# Reading the interface of a minibinder for an MmgE/PrpD domain

The starting design is a 73-residue minibinder that meets its target, a bacterial MmgE/PrpD N-terminal domain-containing protein, through a loop and two helices.

Starting design: MKYIEKLSEEDQEELEEEVEEFLEENPDSDFDTFDMSLLRFVIKILTKFSKKLGLDSHGEISEFLEEFLEEFF

Target: MAAKLVVLDTIGAILGGSNLPENVKLAQLAANTGGKGRSTLLGQPGSSTAVFAALSNATAGVSLEMDEGNRLGGGHAAIHVVPAALAIAEELGSSGKEFMESVIVAYEVTSRIGSGTVVKDTVHSHGTWGTIGSAVATAKLMNFDSDKIKTTINLAASMSPANTWTPCLEGATIRNLYPGRSGFQGIMAAHLTDCGFTGLEEGPFGYLL

In the binder's loop, F31 and D32 form backbone hydrogen bonds to target K4, while F34 rests against target K4, V7, L8, F99 and M100. Helix 2 covers a mostly nonpolar surface, and its R40 forms a salt bridge with target E90. On helix 3, H58 and S62 hydrogen-bond to target D9.

All structures and outcomes here are predictions of the interface, untested by experiment. Mutations are always to the binder, and each mutant is built on the running best.

## E5→G, F31→L and D56→N

How do these loop mutations fare together?

The mutant scores above the starting design and becomes the running best. L31 keeps the backbone hydrogen bond to target K4 but gives up the ring's packing on K4 and L8. Position 5 has no steady target contact either way, and position 56 still only grazes target G16 and L64. The contacts do not explain the gain.

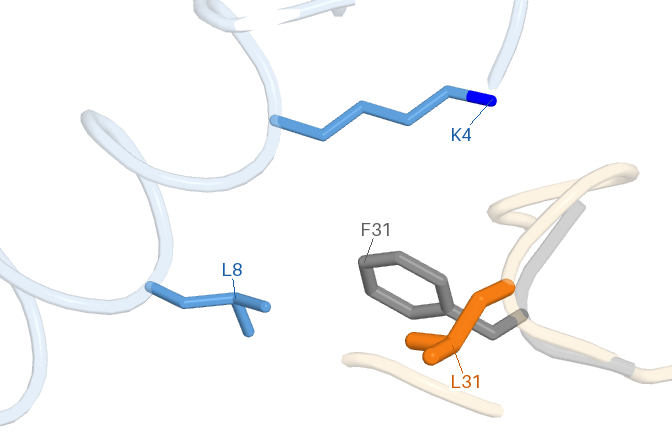
F31→L beside target K4 and L8, with the old side chain gray, the new one orange and target residues blue. The close-ups each come from a single predicted structure, whose polar contacts are dashed; only those that persist from model to model count as bonds in the text.

## L39→W and T47→Q

What do two larger side chains on helix 2 do?

The mutant ranks far worse. L39 had packed against target F99, and T47 had brushed target L15 and G43; now the binder cannot be placed with confidence. Tryptophan may be too bulky here, but that inference cannot be separated from the effect of Q47.

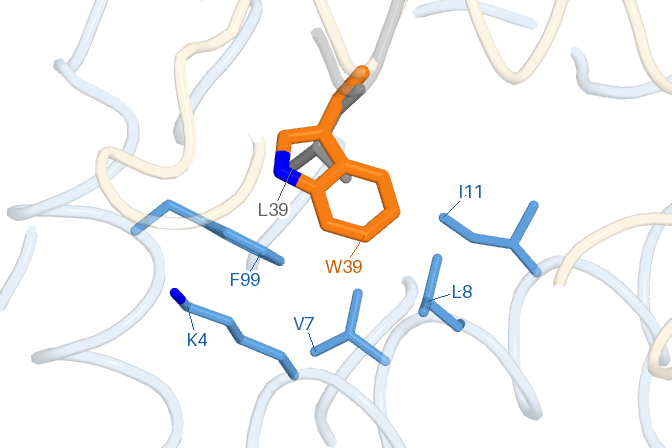
L39→W with target V7, L8, I11 and F99.

## F34→M

Can methionine stand in for the loop's aromatic ring?

The modelled interaction gets weaker. M34 still touches target K4 and L8 but loses V7 and M100, and binder S62 loses its hydrogen bond to target D9. A flexible chain probably fills this site less well than a broad, rigid ring.

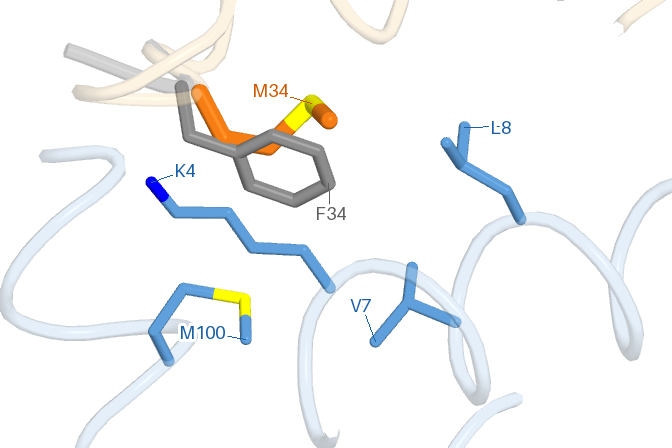
F34→M with target K4, V7, L8 and M100.

## L65→M

What happens with methionine on helix 3?

This mutant ranks better, and M65 is carried forward. Leucine reached only target L8, whereas methionine also reaches I11, and binder L69 now settles against target L8. The longer, unbranched side chain seems to extend the nonpolar packing.

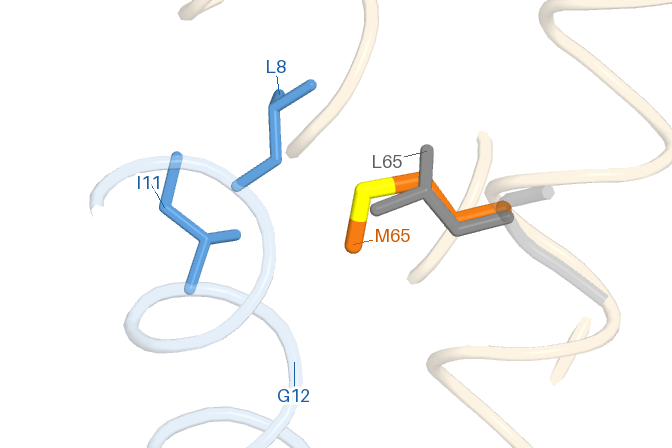
L65→M with target L8, I11 and G12.

## F34→M alongside M65

How does this mutation fare with M65 in place?

It scores below the running best. Again the packing on target V7 and M100 disappears, and this time binder L31 loses its backbone hydrogen bond to target K4. The repeated local loss points to poorer filling of the site.

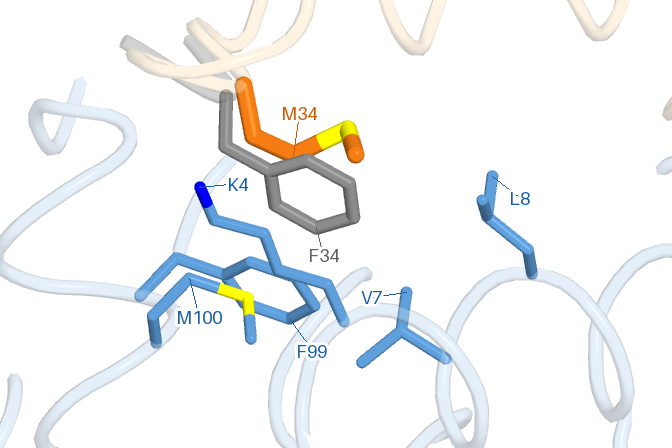
F34→M with target K4, V7, L8, F99 and M100.

## D32→N, F34→W and S62→D

What follows from a larger ring and a relocated negative charge?

The modelled interaction weakens. W34 keeps the phenylalanine's contacts, but N32 loses the backbone hydrogen bond to target K4. D62 puts a carboxylate close to target D9, which serine only brushed in the running best. Repulsion is a plausible cause, though no mutation is tested alone here.

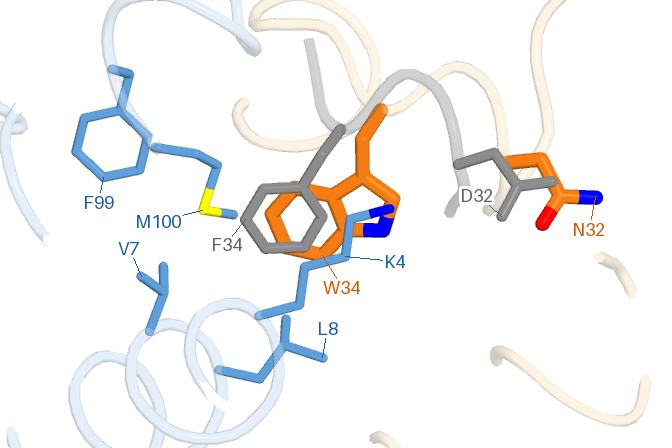
F34→W and D32→N with target K4, V7, L8, F99 and M100.

## M36→Q and R40→Y

How does helix 2 respond to an amide and an aromatic ring?

The mutant scores far below the running best. Q36 trades packing on target A89 and F99 for contact with S95 and a hydrogen bond to the S94 backbone. Y40 lies against target L86 and E90 but cannot form arginine's salt bridge. The new contacts apparently do not repay the lost nonpolar packing and charge pairing.

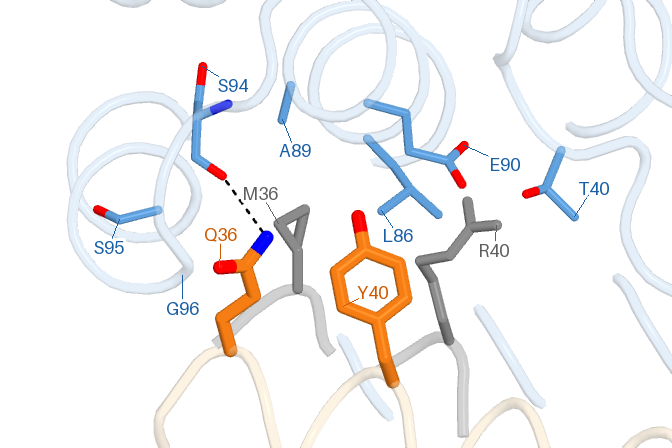
M36→Q and R40→Y with target L86, A89, E90, S94 and S95.

## L23→K and L46→M

What comes of changing a leucine in each of helices 1 and 2?

The modelled interaction gets stronger, and both mutations join the running best. Position 23 has no steady target contact before or after, and M46 packs on target L15 as leucine did. Methionine suits that nonpolar neighbor, but the contacts reveal neither why the pair helps nor which mutation matters.

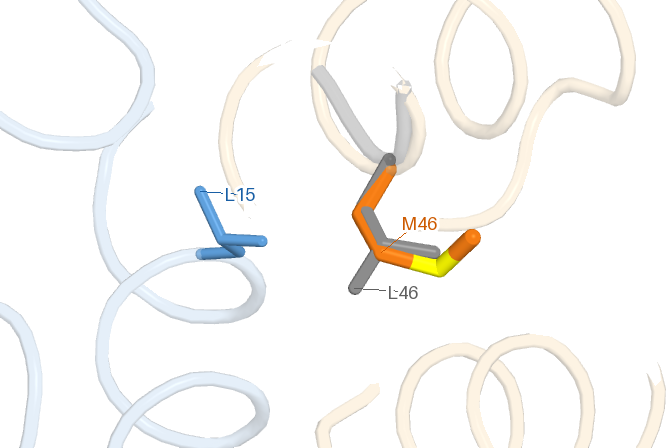
L46→M beside target L15.

## F34→E and I43→V

What if the loop gains an acid while helix 2 loses a methyl group?

The result ranks far worse. V43 keeps isoleucine's contacts with target I11 and L42. E34, however, leaves the whole site phenylalanine occupied, making only a backbone hydrogen bond to target G96. A charged side chain is probably unsuited to that largely hydrophobic patch.

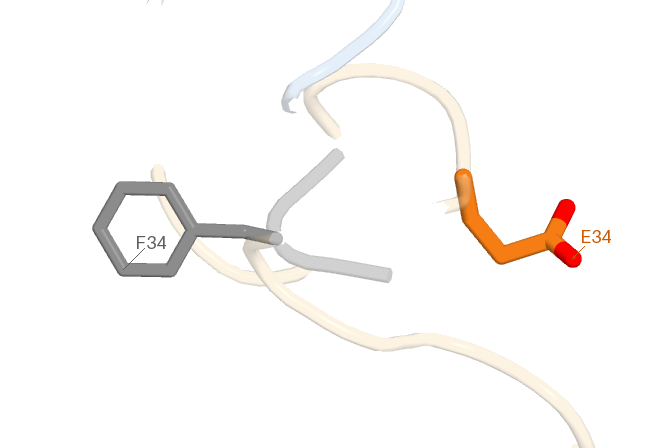
F34→E, with the old binder laid onto the new pose and no target residue close enough to be drawn.

## F34→Y and R40→L

How do an added hydroxyl and a removed positive charge play out?

The modelled interaction becomes far weaker. Y34 retains target K4 and L8 but loses V7, F99 and M100, perhaps because its hydroxyl is awkward to bury. L40 touches target E90 without a salt bridge. Binder M46 and S62 also lose their contacts, and either mutation could be responsible.

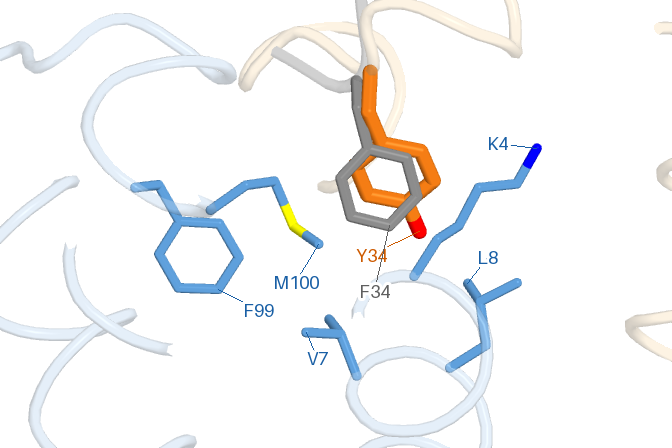
F34→Y with target K4, V7, L8, F99 and M100.

## L31→F, F34→M and S62→G

What happens when the ring moves along the loop and position 62 loses its side chain?

This combination ranks worse. F31 packs on target L8 but lacks the backbone hydrogen bond to K4, while M34 holds only target K4 and M100. G62 has no hydroxyl to offer target D9. The ring at 31 does not appear to offset these losses.

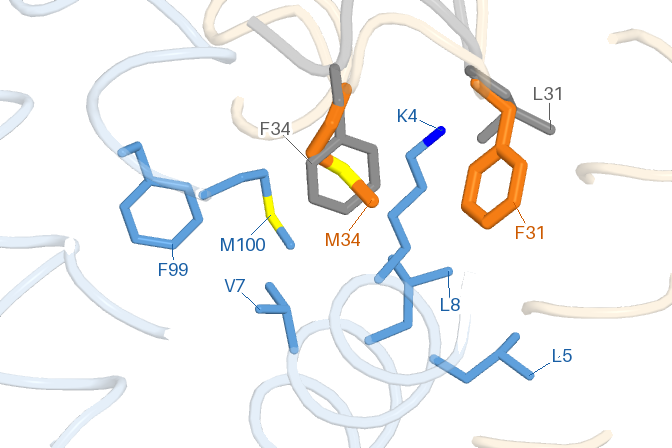
F34→M and L31→F with target K4, V7, L8, F99 and M100.

## F34→M and L39→I

How does this pair of nonpolar swaps compare?

It scores below the running best. I39 packs on target F99 just as leucine did, and M34 keeps most of the ring's partners, losing only F99. Together with the earlier methionine mutants, this suggests that a side chain's shape matters as well as which residues it reaches.

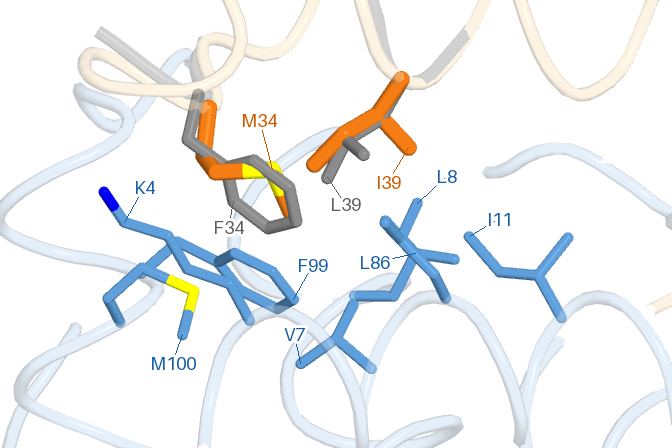
F34→M and L39→I with target V7, L8, I11, F99 and M100.

## F34→Q and I43→V

What does a neutral amide at 34 do when paired with valine at 43?

The mutant ranks far worse. V43 again preserves its packing, but Q34 keeps only target M100 and adds a backbone hydrogen bond to target K97. Binder D32 loses its bond to target K4. As with glutamate, the likely problem is polarity at a hydrophobic site, although V43 may contribute to both results.

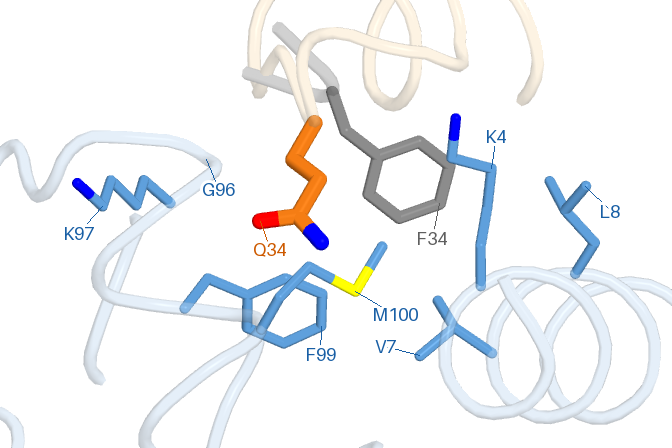
F34→Q with target K4, V7, L8, K97, F99 and M100.

## L31→N

How does a polar side chain at 31 affect the interface?

The modelled interaction gets weaker. N31 keeps the backbone hydrogen bond to target K4 and adds another through its side chain. Elsewhere, binder M36 and L39 gain packing, but D32 loses its bond to target K4, F34 slips off target V7, and S62 releases target D9. The added bond seems to come at the expense of the wider fit.

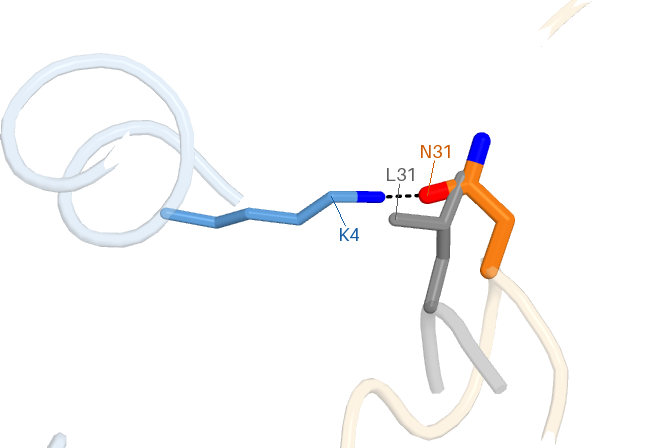
L31→N beside target K4.

## T33→S, D35→Y and S62→H

What is the effect of a small residue at 33 and rings at 35 and 62?

The mutant falls far below the running best in score. S33 loses threonine's faint contact with target G96 and K97. Where aspartate only grazed G96, Y35 packs on target K4, G96, F99 and M100. Binder L31, D32 and F34 all lose their hold on target K4, suggesting that the new ring rearranges the loop. H62 still hydrogen-bonds to target D9.

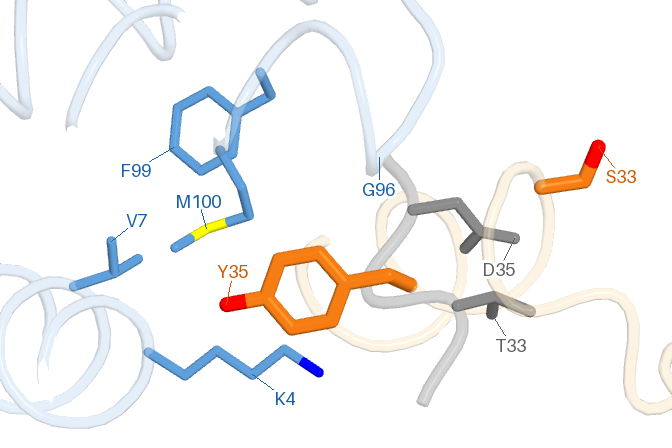
D35→Y and T33→S with target K4, G96, F99 and M100.

## T33→N and H58→L

What do asparagine in the loop and leucine on helix 3 bring?

The modelled interaction is far weaker. N33 has no steady target contact, where threonine had little. L58 packs on target G12, A13 and R71 but cannot reproduce histidine's hydrogen bonds to the side chain and backbone of target D9. Binder S62 loses its bond there too, so leaving that acid without these partners is a likely cost.

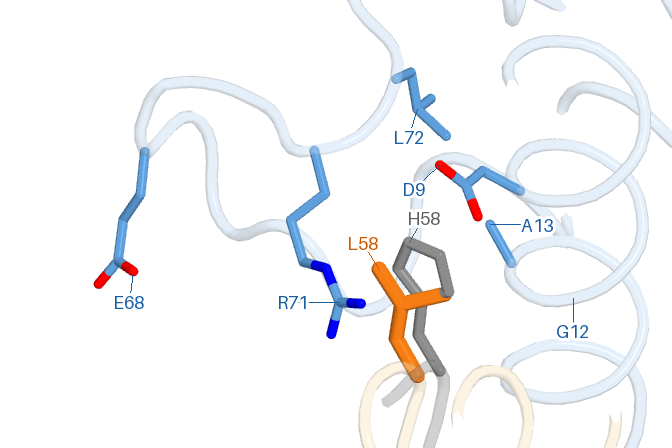
H58→L with target D9, G12, A13 and R71.

## The overall best and what the predictions favor

The overall best carries E5→G, L23→K, F31→L, L46→M, D56→N and L65→M. It ranks far better than the starting design, and its interface is predicted with confidence.

Final design: MKYIGKLSEEDQEELEEEVEEFKEENPDSDLDTFDMSLLRFVIKIMTKFSKKLGLNSHGEISEFMEEFLEEFF

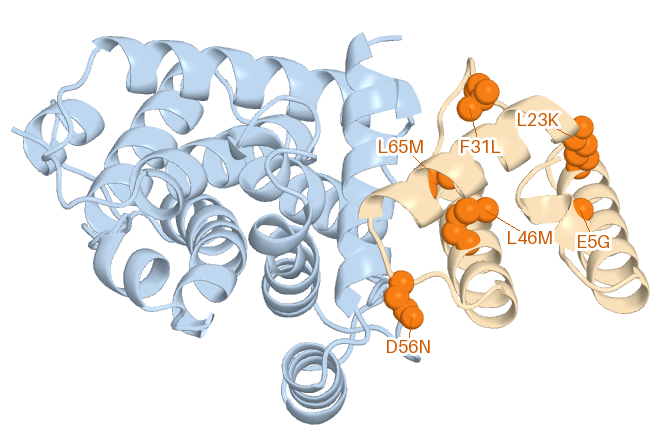
The whole final complex, with the target pale blue, the binder pale orange and side chains that differ from the start as orange spheres.

The predictions favor phenylalanine at binder position 34, against target V7, L8, F99 and M100. Every mutant replacing it ranks worse or far worse, though only methionine is tested alone. The surrounding loop does best with L31 and D32 making backbone hydrogen bonds to target K4.

Along the helices, the favored binder offers medium-sized nonpolar side chains: M36 and L39 against target F99, I43 against target I11 and L42, M46 and I61 against target L15, and M65 against target L8 and I11. M65 is the only gain traced to a single mutation. The target's acids call for polar partners, with binder H58 and S62 hydrogen-bonding to D9 and binder R40 pairing with E90.

The predictions argue against asparagine at binder position 31. With less certainty, because the mutations come in groups, they also disfavor polar side chains at 34 and 36, bulky rings at 35 and 39, an acid at 62, and removing the charge at 40 or the hydrogen bonding at 58.